Designing a nanobody against a sulfotransferase family protein

The target is a sulfotransferase family protein from Methyloceanibacter marginalis, possibly a single domain of it. Its site spans a strand, a nearby helix and the loops beside them. The binder is a nanobody of 122 residues, with three variable loops, CDR1 to CDR3, on a framework. Structures and outcomes here are all computed rather than measured, with each effect resting on a model's assessment of the interface.

Target sequence: MNKTGTTSLTEALRALGFNAFHWGGQTVTDLVAEALKNGRPLLEGLDPTLDAFSDVHILARNYELLDEQYPGSKFILTVRPIDSWIQSRTKHVLLNRERKTAGTYSGKFLEVDEDGWRAEWRQRVDGARAYFEGRDDFLEIDLTAGLGWDPLCTFLGRPTPKQEFPAANSALDRRKKVLAEAELDKEARETAAEKW

Starting nanobody: QVQLVESGGGLVQAGASLRLSCAASGSSLSSRVIVMGWYRQAPGKQRELVAAITSRRGIANYADSVKGRFTISRDRAKNMVYLQMNSLKPEDTAVYYCNFLYRKGGESELSWGQGTQVTVSS

Modelled complex:
Amino acid sequence: MNKTGTTSLTEALRALGFNAFHWGGQTVTDLVAEALKNGRPLLEGLDPTLDAFSDVHILARNYELLDEQYPGSKFILTVRPIDSWIQSRTKHVLLNRERKTAGTYSGKFLEVDEDGWRAEWRQRVDGARAYFEGRDDFLEIDLTAGLGWDPLCTFLGRPTPKQEFPAANSALDRRKKVLAEAELDKEARETAAEKW
Amino acid sequence: QVQLVESGGGLVQAGASLRLSCAASGSSLSSRVIVMGWYRQAPGKQRELVAAITSRRGIANYADSVKGRFTISRDRAKNMVYLQMNSLKPEDTAVYYCNFLYRKGGESELSWGQGTQVTVSS
Repeated sequence: MNKTGTTSLTEALRALGFNAFHWGGQTVTDLVAEALKNGRPLLEGLDPTLDAFSDVHILARNYELLDEQYPGSKFILTVRPIDSWIQSRTKHVLLNRERKTAGTYSGKFLEVDEDGWRAEWRQRVDGARAYFEGRDDFLEIDLTAGLGWDPLCTFLGRPTPKQEFPAANSALDRRKKVLAEAELDKEARETAAEKW
Repeated sequence: QVQLVESGGGLVQAGASLRLSCAASGSSLSSRVIVMGWYRQAPGKQRELVAAITSRRGIANYADSVKGRFTISRDRAKNMVYLQMNSLKPEDTAVYYCNFLYRKGGESELSWGQGTQVTVSS
């Protein structure tokens, strides 16, 4: 599965009745960074009606602090097998190179760093697994394996919606491509728990 | 593989009570369980969540249709989950399934029982 795993989770959470925030650019990052710098609750400056967060990297990196600041929160780590994740990032680099040649991408995600990416995957995934060991408020899932409603609804204690579980983005959606660089960056920023 | 067996179903009159039990088997399971739940499916309808309980903290959630009448509980040491069903109504007639959400190797896995019939006559 590619970056669409976090998009599918966000759509699923909204269907379950959460006011879910999915990656919202630098403004949210700046508000959280300011709270972090000043030792204040990380969500303090955000819309107080938000009750789920997906693909927000600065929150995902600080799951230990979020756990401390917001007792009763639940954490979901969406994970892909390491080789599949490496392949997805490699495809994104190749796409960005094509887009740069075409003049439609000006970012810096242009080089394959497989060894560094493997180390990053292990550090993030193993770190979350160790921190949440034995906990009943942490769910690790592989959305690429066809996760449906049942595990998610059981974990959250919510009724199954009458709609189908949200599908990954289609190949057609990917051909609208101006957003491709954000897609892979979003896979490094997931729910209120550390993603990788 | 975790296996689950439900028991306690049967035919009762409206207003009666039943207690469902679900036993799970598996090596080192009690430390790996995250959430346990009860679902039900009436003929021609979609399977629906009735109640779920978190393993370690015991926090319960209920479908609106059963709040105040049903109580979910668990025994972590025995890998058991229970559903006490009071003030039963004909609308509660369904096959009841338990499930366990648990860790296996670092990923989460969901297992289901085979179901137990509950029939409530008017």

Numbering runs sequentially along each chain, not by an antibody scheme. At the outset, the binder's CDR2 meets the target's loop at Asp136, CDR3 runs along the strand from Phe138 to Asp142, and CDR1 and the framework lie against the helix from Asp150 to Phe155. Each variant is compared with the baseline, the best design up to that point.

1. What happens if we change glutamate 107 to tyrosine in CDR3? The variant is predicted to bind better. The glutamate sits close to the target's Asp142, negative charge beside negative charge, whereas the neutral ring rests against Val79, Glu140 and Asp142. The gain probably comes from trading repulsion for surface contact. This becomes the baseline.

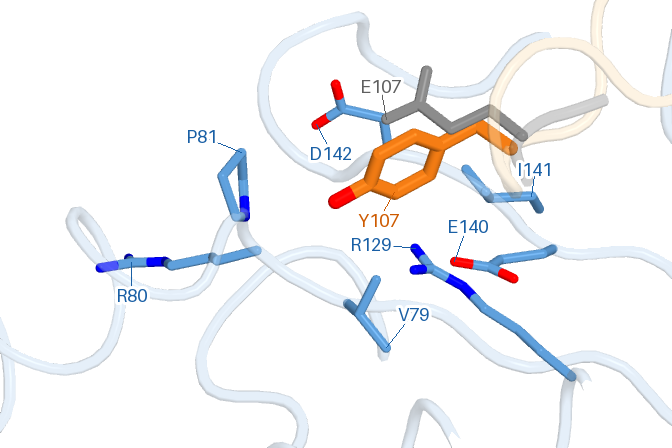
Glutamate 107 to tyrosine near the target's Val79, Glu140 and Asp142, with the old side chain gray, the new one orange and target residues blue. In every panel, a dashed line is a polar contact in that particular model; the text follows the consensus of the predictions, so the two can differ.

2. How does CDR3 take leucine 101 to serine, glycine 106 to leucine and tyrosine 107 to leucine together? Predicted binding is far worse, and the model cannot place the binder reliably. In the baseline, Leu101 covers the target's Leu139 and Phe155, Gly106 only grazes Arg129 and Glu140, and Tyr107 lies against Val79, Glu140 and Asp142. A small polar serine would cover that hydrophobic patch poorly, but no single swap can be blamed. The baseline stands.

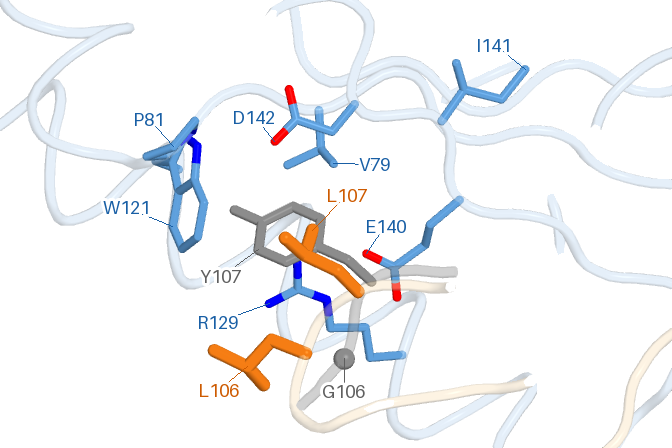
Tyrosine 107 to leucine and glycine 106 to leucine, with the target's Val79, Arg129, Glu140 and Asp142.

3. What about glycine 106 to tyrosine on its own? This variant is predicted to bind far worse. The ring settles against the target's Arg129, which glycine only brushes, while the binder's Arg57 loses its packing against Asp136. The loop may miss glycine's flexibility in this setting, though the contacts do not explain so large a drop. Glycine stays.

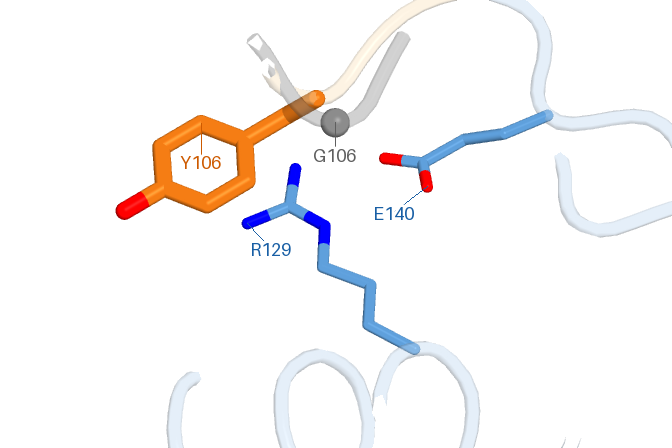
Glycine 106 to tyrosine beside the target's Arg129 and Glu140.

4. Suppose we change threonine 54 to valine and asparagine 61 to tyrosine in CDR2, plus leucine 101 to arginine in CDR3? The prediction is for far worse binding, with no trustworthy placement of the binder. Valine lacks the hydroxyl with which Thr54 hydrogen bonds to the target's Asp136. Tyrosine adds bulk where Asn61 meets Gly157, and arginine brings charge to the hydrophobic Leu139 and Phe155. Any of these could be responsible, and none is kept.

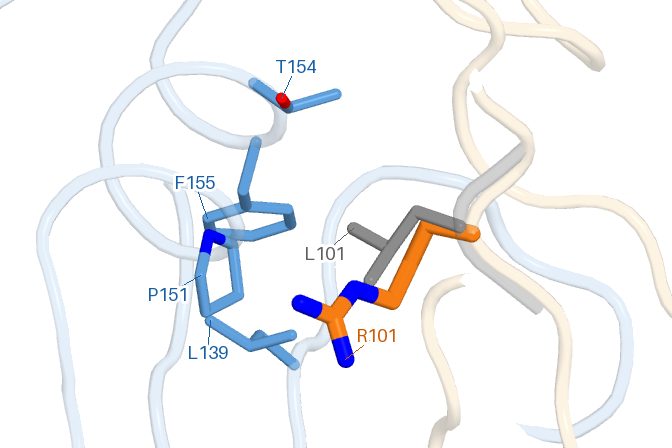
Leucine 101 to arginine, laid onto the baseline's pose, with the target's Leu139, Pro151, Thr154 and Phe155.

5. What does valine 35 to alanine do in CDR1? It is predicted to bind better. Valine touches the target's Thr154 and Phe155, and alanine reaches only Thr154. Meanwhile the backbone of the binder's framework residue Leu49 gains a hydrogen bond to Thr160. The smaller side chain may let the nanobody seat itself more comfortably against the helix. Ala35 joins the baseline.

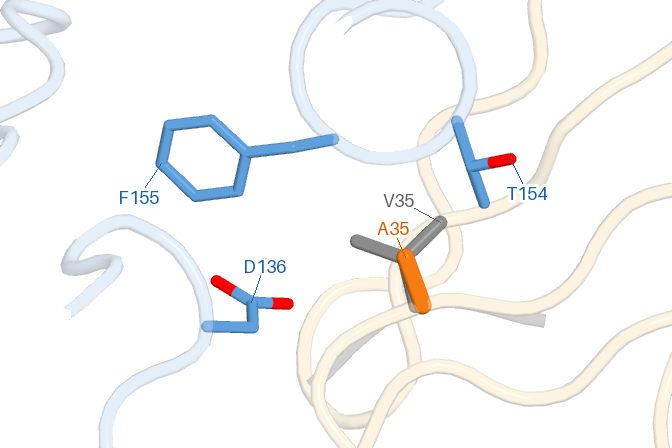
Valine 35 to alanine near the target's Asp136, Thr154 and Phe155.

6. Where do serine 55 to alanine, glycine 106 to tyrosine and glutamate 109 to alanine leave us? Predicted binding is about the same. Position 55 in CDR2 skims the target's Asp136 either way, position 109 in CDR3 has no lasting contact, and Tyr106 again leans on Arg129. The binder's Arg57 gains contact with Asp137, and its Arg103 gains contact with Gly134 but loses a hydrogen bond to the Phe138 backbone. The earlier penalty with Tyr106 does not appear, perhaps because of the accompanying swaps or the new baseline. Nothing is carried forward.

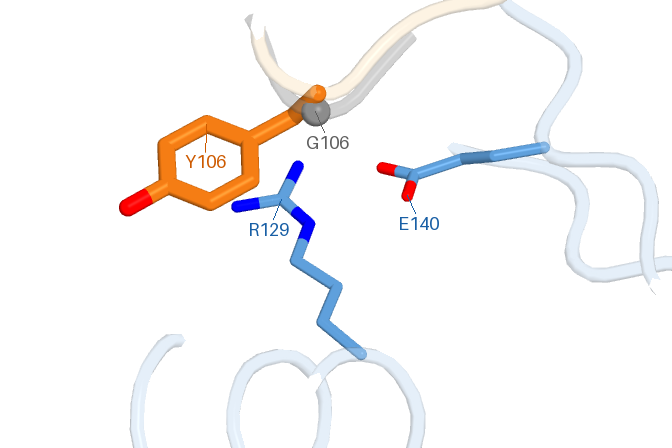
Glycine 106 to tyrosine with the target's Arg129 and Glu140.

7. And isoleucine 34 to serine in CDR1? The variant is predicted to bind about as well as the baseline. Isoleucine lies against the target's Asp136 and Phe155, while serine only skirts Arg135, Asp136 and Phe138. The binder's Arg57 loses its packing against Asp136, and its Arg103 rearranges, giving up hydrogen bonds to the Arg135 and Phe138 backbone. Arg103 now rests on Phe138 and forms a salt bridge with Glu140, close to the like-charged Arg129. Gains and losses may cancel. Isoleucine remains.

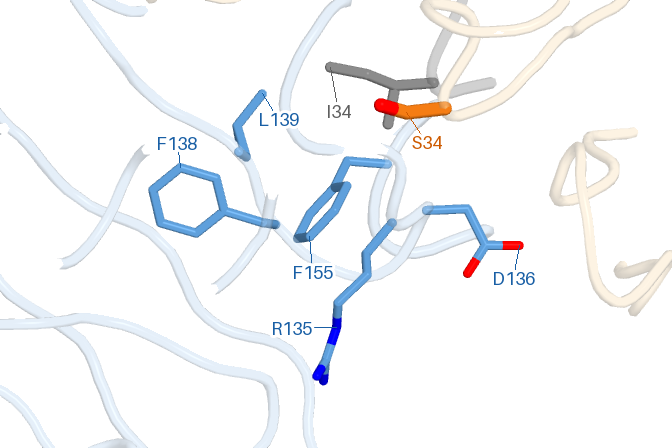
Isoleucine 34 to serine among the target's Arg135, Asp136, Phe138 and Phe155.

8. What comes of tyrosine 107 to arginine, serine 108 to alanine and glutamate 109 to alanine, all in CDR3? Together they are predicted to bind better. Arg107 keeps contact with the target's Val79 and Glu140 and forms a salt bridge with Asp142, despite the nearby positive Arg129. Ala108 loses serine's side-chain hydrogen bond to the Glu140 backbone but keeps the bond between the backbones, and it nestles against Leu139 and Ile141. Position 109 still has no stable contact, while the binder's Arg57 picks up contact with Asp137. Charge pairing and hydrophobic fit are both plausible causes, and the credit cannot be divided. All three swaps enter the baseline.

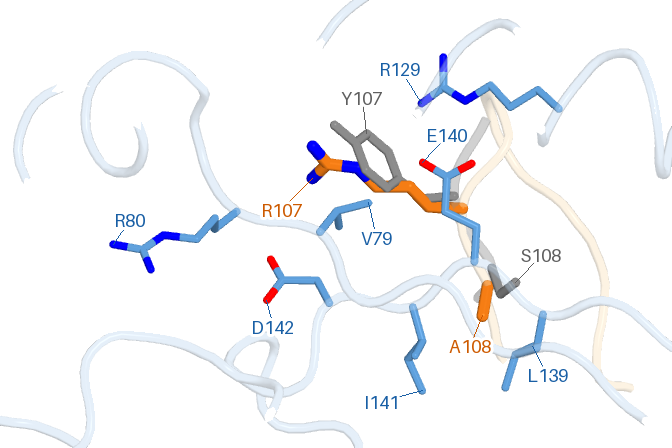
Tyrosine 107 to arginine and serine 108 to alanine, with the target's Val79, Arg129 and Leu139 to Asp142.

9. How does arginine 103 to tyrosine fare in CDR3? Far worse binding is predicted. Arginine hydrogen bonds to the target's backbone at Arg135 and Phe138, and tyrosine does so at Phe138 and Glu140. The binder's Leu101 and Ala108 lose contact with Leu139, and its Arg107 loses Val79. Since Arg103 shifts its bonds at no apparent cost in variant 7, the likelier trouble is a stiff ring disturbing the rest of the loop. Arginine is retained.

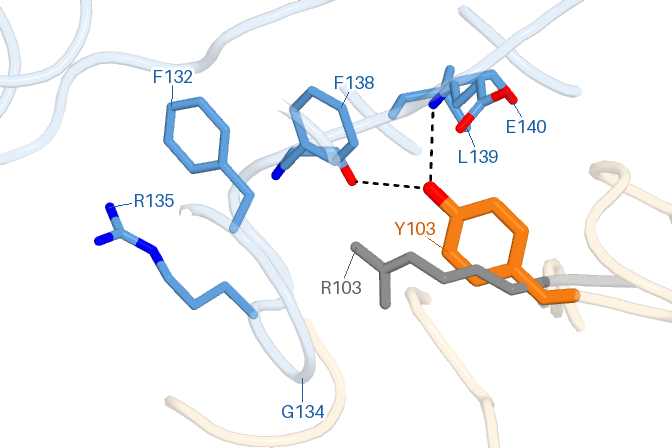
Arginine 103 to tyrosine near the target's Arg135, Phe138, Leu139 and Glu140.

10. What if we combine isoleucine 34 to tyrosine, threonine 54 to valine and serine 55 to aspartate? The variant is predicted to bind far worse, and its position on the target is uncertain. All three original residues sit by the target's Asp136. Tyrosine could crowd it, valine cannot supply threonine's hydrogen bond, and aspartate could repel it. Val54 has now appeared in two poor variants, but never alone, so it is only a suspect. The baseline holds.

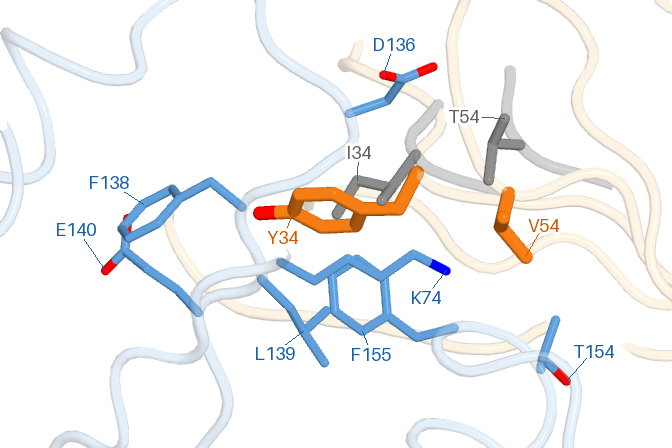
Isoleucine 34 to tyrosine and threonine 54 to valine around the target's Asp136, Phe138 and Phe155.

11. What follows from arginine 56 to histidine in CDR2, with arginine 107 to asparagine and leucine 110 to tyrosine in CDR3? Binding is expected to be far worse. His56 keeps the packing and backbone hydrogen bond to the target's Asp136 but loses Gly134. Asn107 bonds to the Asp142 backbone, giving up the salt bridge and the contact with Val79 and Glu140. Tyr110 meets Asp150 and Pro151 as leucine does. Elsewhere in the binder, Ala108 loses Leu139, and Arg57 gains a salt bridge with Asp137. A looser hold on the strand may explain the drop, though no swap is isolated. All are set aside.

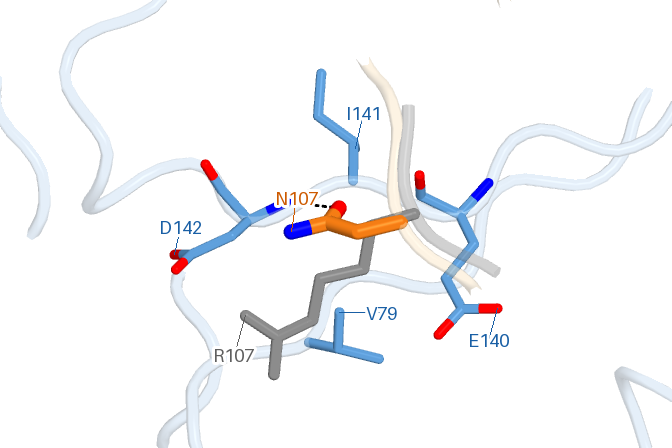
Arginine 107 to asparagine with the target's Val79, Glu140, Ile141 and Asp142.

12. How do serine 55 to alanine, glycine 106 to tyrosine and leucine 110 to isoleucine work together? They leave predicted binding essentially unchanged. The Ala55 backbone forms a hydrogen bond with the target's Asp136, and Tyr106 rests on Arg129. Ile110 covers Asp150 and Pro151 just as leucine does, which fits their similar size and character. The baseline is unaltered.

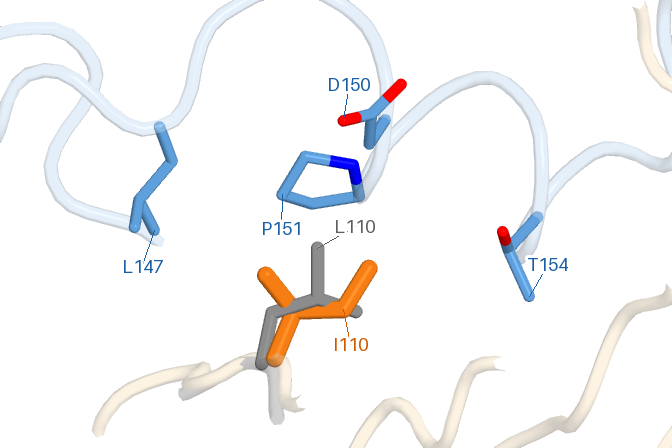
Leucine 110 to isoleucine by the target's Leu147, Asp150, Pro151 and Thr154.

13. What is the effect of methionine 36 to phenylalanine in CDR1? The variant is predicted to bind much the same. Either residue makes only glancing contact with the target's Thr154, so the position probably contributes little directly. The binder's Ser55 gains a backbone hydrogen bond to Asp136 without evident benefit. Methionine stays.

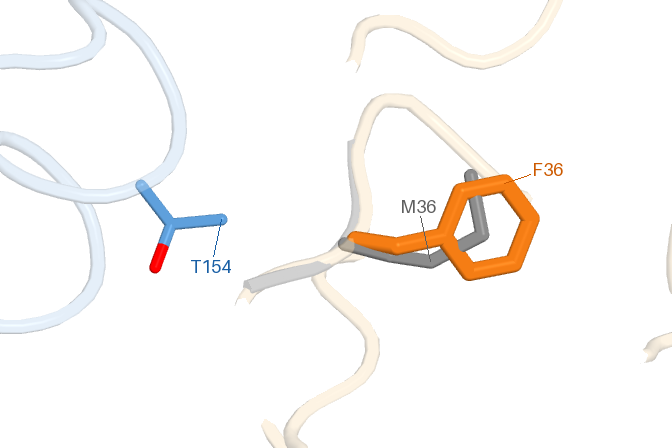
Methionine 36 to phenylalanine beside the target's Thr154.

14. What does glycine 106 to tyrosine do alone on the present baseline? Predicted binding hardly moves. The ring again meets the target's Arg129. The binder's Ser55 gains a backbone hydrogen bond to Asp136, while its Leu49 loses the one to Thr160. Set beside variant 3, this suggests that the cost of Tyr106 depends on the surrounding design, and its Arg129 contact never comes with a predicted gain. Glycine is kept.

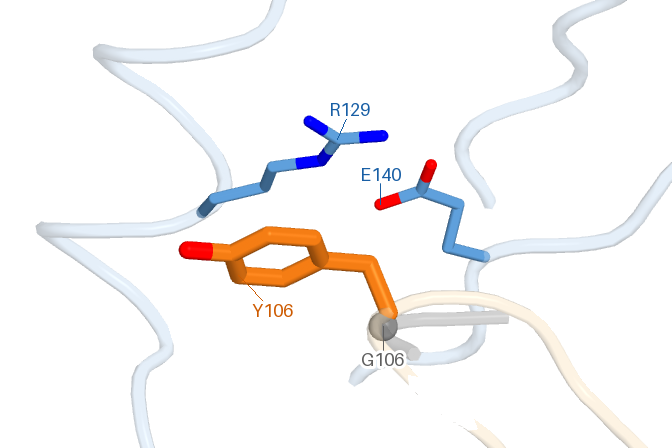
Glycine 106 to tyrosine next to the target's Arg129 and Glu140.

15. What about alanine 52 to glycine in CDR2? It is predicted to bind far worse. Alanine sits against the target's Thr154, and glycine makes no persistent contact. Removing the methyl group probably leaves a gap against the helix and may loosen the binder's backbone as well. Alanine stays.

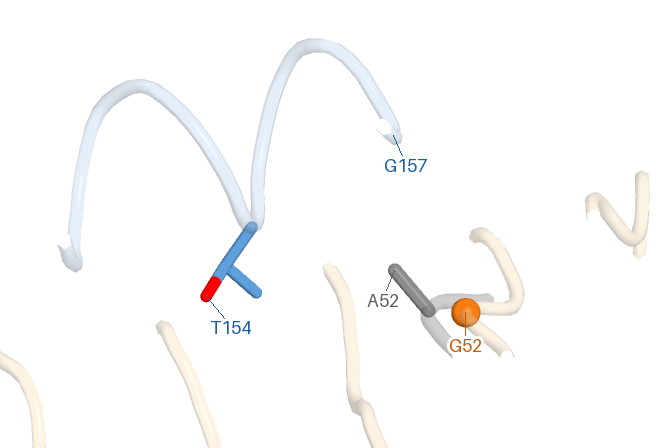
Alanine 52 to glycine with the target's Thr154 and Gly157.

The best design overall is variant 8, which is predicted to bind far better than the start and has a confidently modelled interface. Its net changes are valine 35 to alanine, glutamate 107 to arginine, serine 108 to alanine and glutamate 109 to alanine.

Final nanobody: QVQLVESGGGLVQAGASLRLSCAASGSSLSSRVIAMGWYRQAPGKQRELVAAITSRRGIANYADSVKGRFTISRDRAKNMVYLQMNSLKPEDTAVYYCNFLYRKGGRAALSWGQGTQVTVSS

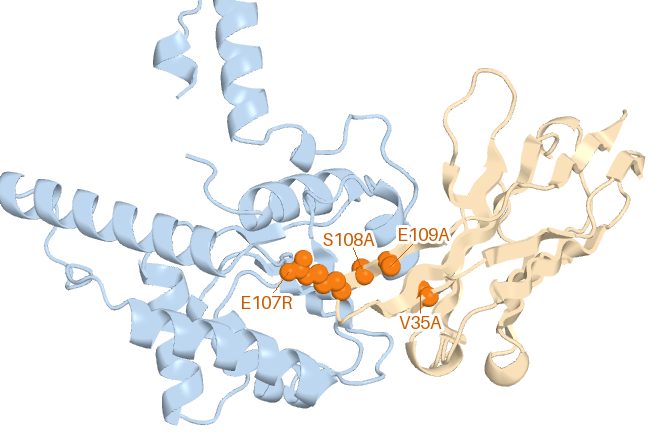
The whole final complex, with the target pale blue, the binder pale orange and the side chains that differ from the start as orange spheres.

So what does this target want from a binder? Along its strand, the predictions favor arginine at binder position 103 and a large neutral or positive side chain at 107, facing Glu140 and Asp142. The best combination has Arg107 with alanines at 108 and 109, and keeps the hydrophobic Leu101 over the target's Leu139 and Phe155.

Against the helix, they favor small nonpolar side chains: alanine at both 35 and 52 beside the target's Thr154. The best design also keeps the binder's Tyr39 and Asn99 hydrogen bonded to Thr154 and its Arg47 paired with Asp150, though these are never varied. Around the target's Asp136, it retains hydrogen bonding from Thr54, Arg56 and Arg57. Serine at 34, alanine at 55, phenylalanine at 36 and isoleucine at 110 appear tolerated without gain.

The predictions argue against a negative charge at 107, tyrosine at 103 and glycine at 52, and tyrosine at 106 is neutral at best. Polar or charged residues at 101 and valine at 54 also call for caution, although they fare badly only in combination with other swaps.